The target is a thiamine-binding protein domain-containing protein from an Acidimicrobiia bacterium, possibly just one domain of it: MGIVHIEFFVEPFSEGSPGPHVEAAIAAFEDLGIATDVGPFATTAAGEPERLAQAVAVMIRDATQAGATRIALRLERPGLEPPDAPARAGDE

The starting binder is a 112-residue nanobody, numbered sequentially rather than by an antibody scheme: EVQLVESGGGLVQAGGSLRLSCVASGIDIEGHSMAWYRQPPGNERDWVATITRNTTFYADSVKGRFTVSRDNAKNTLYLQMNSLEPEDTATYYCWDRKNKIWGQGTLVTVSS

A model of the two together, with the target as the first chain:
């Protein structure tokens, strides 16, 4: 078990008129049964690590092929923090 | 009006097989990303399988046992379920991602 949360951002991005690369990134997750929540800065999803890994692999391939110039992503396991890290690392 | 109607559910013994159908009306489903989900009694709706224009995806729990397919001429999505287990007991739903519509569901009960 161990649900992982992912945040990703695909450029270029235009709210209300996403291009084929943004649609491809979202489809990568949704076609694997992972619901996405599209926000103003990033899209979020959650799932089992193995399924998220598959979704990320598909996103990399399909979004870049469809014109993505940058893909940024962050993964975290909520409620489980490394012993040496601050309470919530990497969150800006 | 757009509608997805599932059928083919029923009672089957463990080890048995069933084929579910999802007939679409009011839309043409060719090339759509469409999926089967299932909701076990008392639980959340879980993803089972997806078919896109070019490929298929399966949840690990059903891989090798279930096959999703589509007949464009009949405007119908199928789920072939083999080697059924009691854990497969659920209401199965058809979903079309493009139009964001769900079917009404068909009940599958797998007895031991």
């Amino acid at each position: 078990m161990g649900i992982v949360h992912i945040e990703f951002f695909v450029e270029p991005f235009s709210e209300g008129s996403p291009g084929p690369h943004v649609e491809a990134a979202i489809a990568a997750f949704e076609d694997l049964g992972i619901a996405t929540d599209v926000g103003p800065f990033a899209t979020t999803a959650a799932g089992e690590p193995e399924r998220l890994a598959q979704a990320v692999a598909v996103m990399i391939r399909d979004a870049t092929q469809a014109g993505a110039t940058r893909i940024a992503l962050r993964l975290e396991r909520p409620g489980l923090e490394p012993p040496d890290a601050p309470a919530r690392a990497g969150d800006e | 009006e757009v509608q997805l109607v599932e059928s083919g559910g029923g009672l089957v013994q463990a080890g048995g097989s069933l084929r579910l159908s999802c007939v679409a009306s009011g839309i043409d489903i060719e090339g759509h990303s469409m999926a089967w989900y299932r909701q076990p009694p008392g639980n959340e709706r879980d993803w089972v399988a997806t078919i896109t224009r070019n490929t298929t995806f399966y949840a690990d729990s059903v891989k090798g046992r279930f096959t999703v397919s589509r007949d464009n001429a009949k405007n119908t999505l199928y789920l072939q379920m083999n080697s059924l287990e009691p854990e497969d007991t659920a209401t199965y739903y058809c979903w079309d991602r493009k139009n964001k519509i769900w079917g009404q569901g068909t009940l599958v009960t797998v007895s031991s």

The site is a largely helical surface where the target's acidic E30 and D31 lie between A27 and the hydrophobic L32. On the binder, S33 in CDR1 hydrogen-bonds to D31. In CDR2, T50 hydrogen-bonds to the D31 backbone, T50 and T52 rest against that residue, and F57 covers D31 and L32. R97 in CDR3 lies along A27 and E30 and forms salt bridges with E30 and D31, while framework W47 meets the target's L32, G33 and R51.

All structures and effects on binding described here are computed, not measured in a laboratory. Each variant is built on, and compared with, the current lead, which begins as the starting binder.

S33E/R97N yields a binder predicted to grip the target far less firmly, with no reliable placement. Glutamate puts a negative charge where serine bonded to the target's D31, and asparagine cannot keep arginine's salt bridges. Either change could upset binding to an acidic patch.

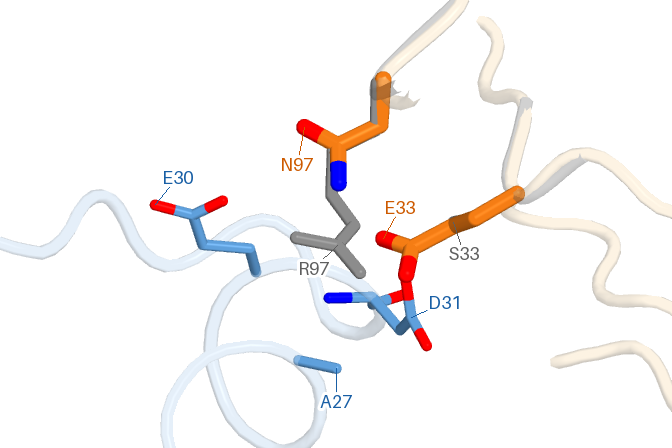
S33E/R97N overlaid on the lead's pose near target A27, E30 and D31, with old side chains gray, new ones orange and target residues blue. Here and below, any dashes link polar atoms that lie close in one sampled model; a bond that most other predictions lack is treated as absent in the text.

Predicted engagement of the target by the S33N/F57W variant falls sharply, and its position becomes uncertain. Asparagine can still donate a hydrogen bond but has a different reach from serine, while tryptophan may crowd the target's D31 and L32. The two effects cannot be separated.

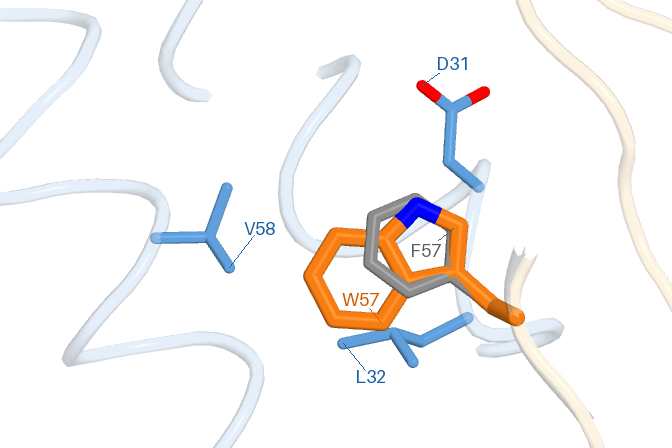
F57W overlaid on the lead's pose beside target D31, L32 and V58.

If the binder acquires T50A/R97A, the complex is expected to be much less stable, with no dependable pose. The alanines remove both the hydroxyl available to the target's D31 backbone and the charge that paired with E30 and D31.

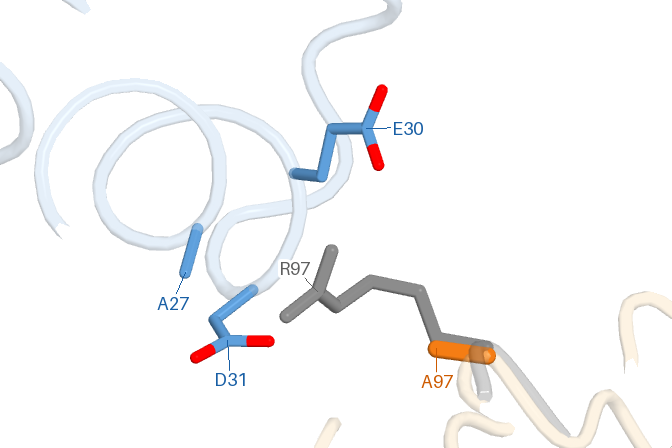
R97A overlaid on the lead's pose near target A27, E30 and D31.

N54K gives a binder with a weaker modelled grip and no settled placement. N54, in CDR2, has no lasting contact with the target, so the contacts do not explain the loss.

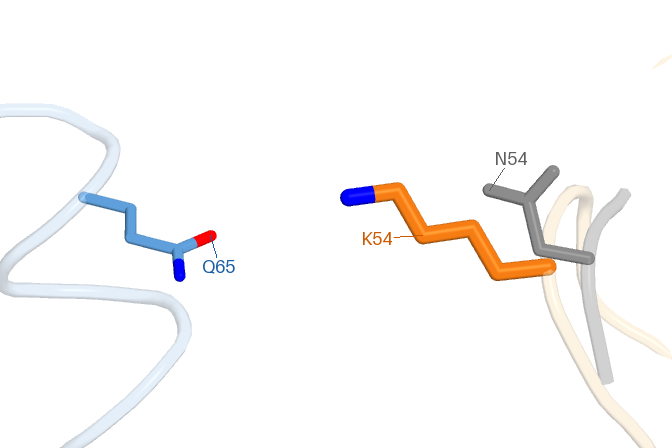
N54K shown with target Q65.

With F57Y, predicted engagement intensifies, and this variant becomes the current lead. Tyrosine covers the target's D31 and L32 just as phenylalanine did. Its hydroxyl may suit the polar surroundings while the ring preserves the fit, although no new hydrogen bond appears.

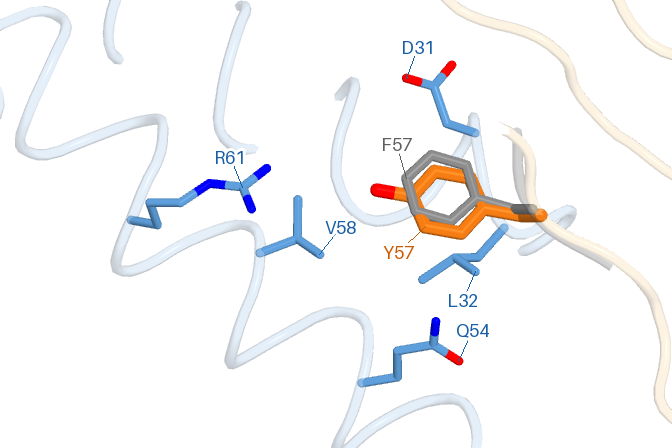
F57Y among target D31, L32, Q54, V58 and R61.

Adding T50A/Y57W is expected to destabilize the complex greatly, leaving the binder without a clear position. Alanine gives up threonine's hydrogen-bonding group beside the target's D31, and tryptophan enlarges the ring over L32. Both substitutions have appeared in poor pairs before, but neither has been isolated.

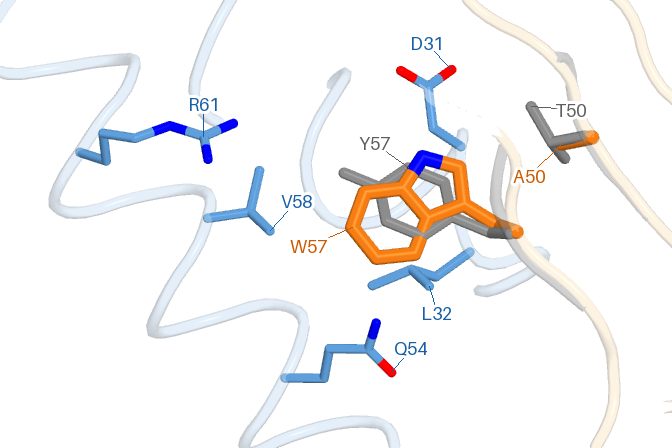
T50A/Y57W overlaid on the lead's pose near target D31, L32, Q54, V58 and R61.

T50R/Y57M produces a far looser predicted grip and no trustworthy pose. A positive charge near the target's D31 sounds attractive, but arginine may be too long for the place threonine fills. Methionine also trades the flat ring over L32 for a flexible chain.

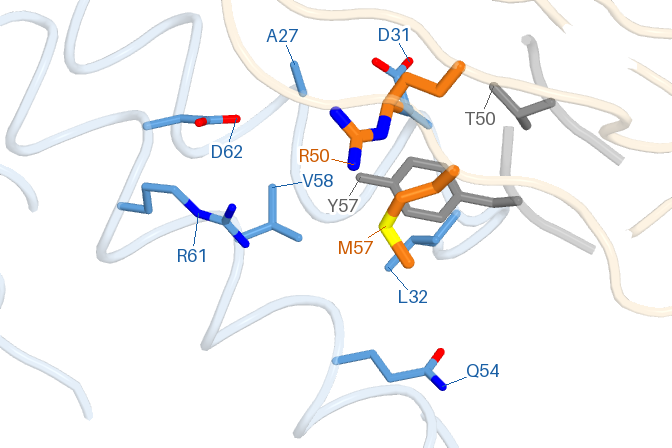
T50R/Y57M with target A27, D31, L32, Q54, V58, R61 and D62.

Computed engagement by the T50V/Y57R variant drops steeply, and its placement is unresolved. Valine has threonine's shape but cannot offer a hydroxyl to the target's D31 backbone. Arginine brings charge to hydrophobic L32 and near the like-charged R61, so either substitution may be responsible.

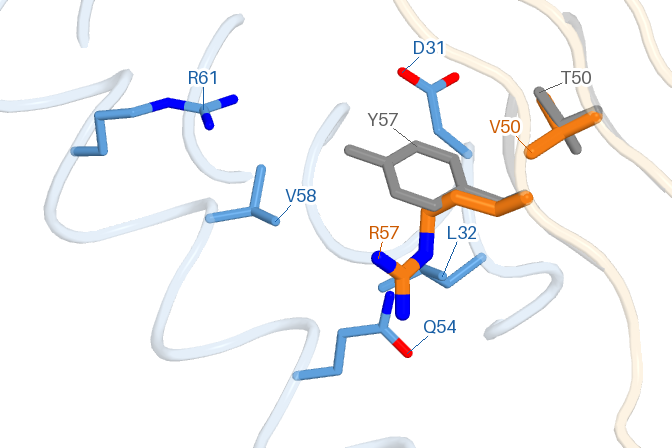
T50V/Y57R overlaid on the lead's pose near target D31, L32, Q54, V58 and R61.

Once the binder takes on M34L/K100R, the complex is predicted to be more stable, and both substitutions join F57Y in the current lead. In CDR3, K100 made no sustained contact, whereas R100 forms a salt bridge with the target's E30. Arginine's broad, flat charged group pairs well with a carboxylate, making this the likelier source of the gain. Position 34 in CDR1 has no steady contact before or after, though an indirect contribution remains possible.

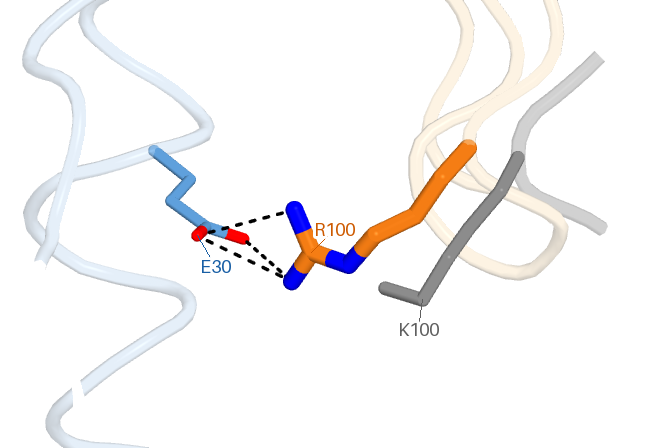
K100R beside target E30.

S33L/R100S yields a binder expected to hold the target much less firmly, with no convincing pose. Leucine puts hydrocarbon where serine hydrogen-bonded to the target's D31, and the short, neutral S100 cannot maintain the salt bridge to E30.

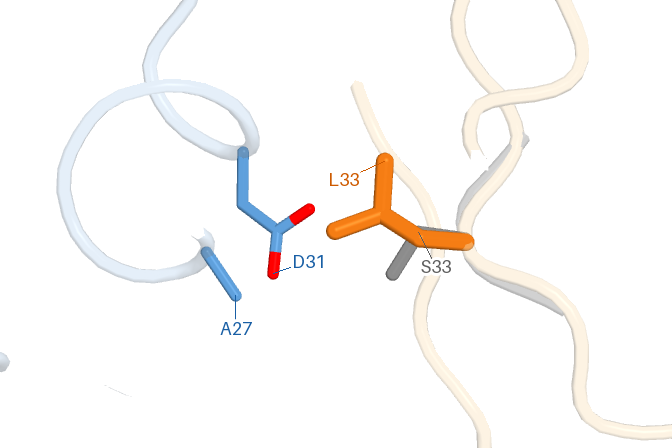
S33L overlaid on the lead's pose near target A27 and D31.

For T50H/Y57L, modelled engagement wanes severely and the binder's position is in doubt. Histidine can hydrogen-bond, but its ring may not fit where threonine meets the target's D31 backbone. Leucine stays hydrophobic beside L32 but lacks tyrosine's broad face.

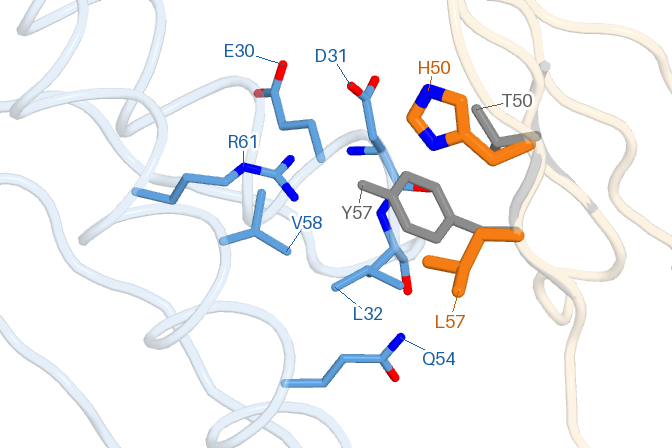
T50H/Y57L overlaid on the lead's pose near target E30, D31, L32, Q54, V58 and R61.

Given T52S/Y57H, the complex is predicted to be less stable, though the binder still finds a pose. S52 hydrogen-bonds to the target's D31, against which threonine only rested. H57 keeps contact with L32 but loses D31, and that reduced coverage may outweigh the new bond. An added hydrogen bond does not guarantee a better design.

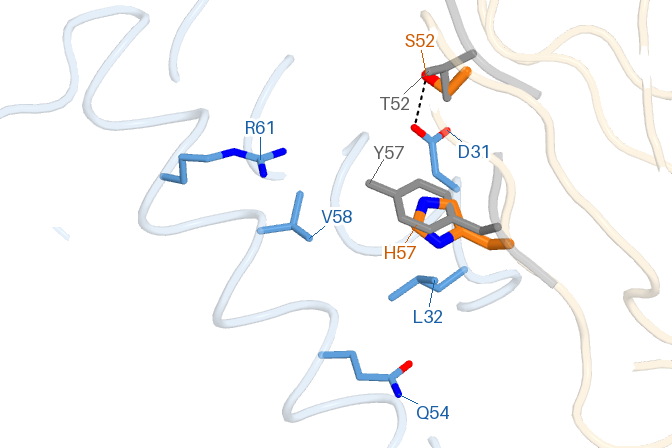
T52S/Y57H near target D31, L32, Q54, V58 and R61.

T50I/R97L leaves the predicted grip far weaker and the placement unreliable. Both substitutions turn polar partners of the target's acidic patch into hydrocarbon. Leucine might still lie against A27, but it cannot balance the charges of E30 and D31.

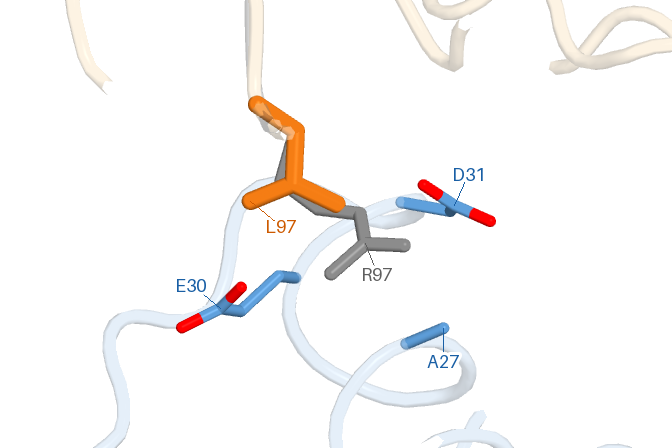
R97L overlaid on the lead's pose near target A27, E30 and D31.

When N54K is made on the current lead, predicted engagement is essentially unchanged, and the substitution is not kept. Asparagine had no persistent contact, and lysine only grazes the target's D62 and Q65. The same substitution set back the starting binder, so its effect seems to depend on the surrounding sequence.

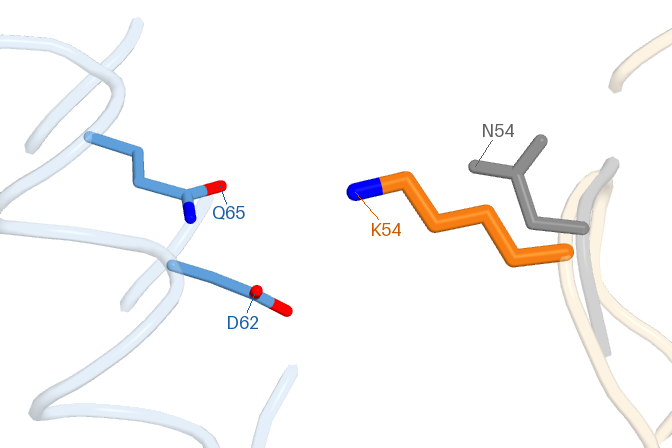
N54K near target D62 and Q65.

With T50I alone, the complex is expected to be far less stable, and no credible pose emerges. Here one substitution accounts for the loss. Isoleucine keeps threonine's branching but replaces its hydroxyl with a larger nonpolar group, suggesting that the bond to the target's D31 backbone, the close fit, or both are important. This fits every earlier variant altered at position 50.

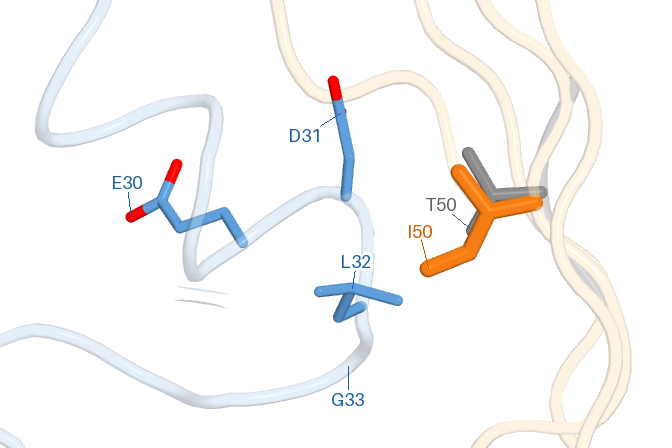
T50I overlaid on the lead's pose near target E30, D31, L32 and G33.

S33H/R53E yields a binder predicted to grip more firmly, and it becomes the current lead. H33 keeps the hydrogen bond to the target's D31 and also lays its ring against that residue. Position 53 in CDR2 has no steady contact with either side chain. Elsewhere, the binder's T52 loses touch with D31, and R97 exchanges its D31 salt bridge for one with the target's E23. Histidine's added contact is a plausible cause of the gain, but the charge reversal at 53 may contribute.

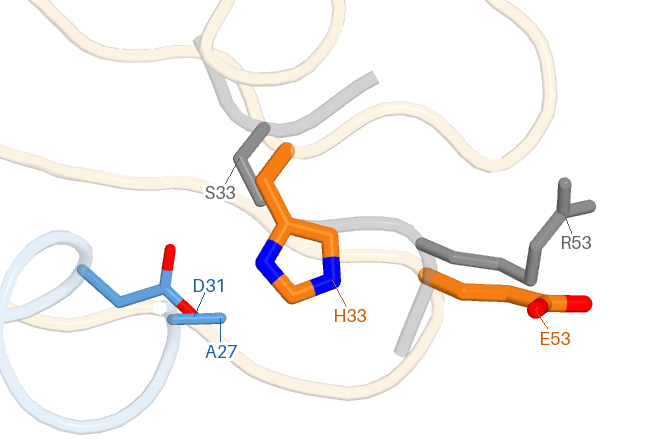
S33H/R53E near target A27 and D31.

This is the best design overall, carrying S33H/M34L/R53E/F57Y/K100R. It is predicted to bind far better than the starting nanobody, with moderate confidence in the modelled interface.

Its sequence is: EVQLVESGGGLVQAGGSLRLSCVASGIDIEGHHLAWYRQPPGNERDWVATITENTTYYADSVKGRFTVSRDNAKNTLYLQMNSLEPEDTATYYCWDRKNRIWGQGTLVTVSS

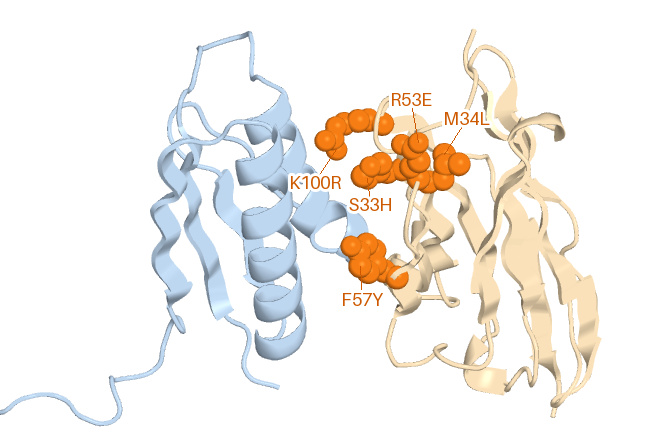
The whole final complex, with the target pale blue, the binder pale orange and side chains that differ from the start as orange spheres.

For this target, the predictions favor a binder that surrounds D31 with well-fitted hydrogen-bond donors, meets E30 with positive charge and covers L32 with aromatic rings. At D31, that means the small, hydroxyl-bearing threonine at binder position 50 and histidine or serine at 33, with histidine in the best design. Arginines at binder positions 97 and 100 pair with E30, R97 also reaches E23, and the binder's W95 rests against E30. Over L32, tyrosine is preferred to phenylalanine at binder position 57, alongside W47. Neither tryptophan was varied, so their importance is inferred from contacts alone.

The predictions argue most directly against isoleucine at 50, and lysine at 54 brings no benefit. More tentatively, because these substitutions came in pairs, they disfavor other replacements of T50, removing the charge at 97 or 100, glutamate, asparagine or leucine at 33, and exchanging the six-membered ring at 57 for a larger, smaller or nonaromatic side chain.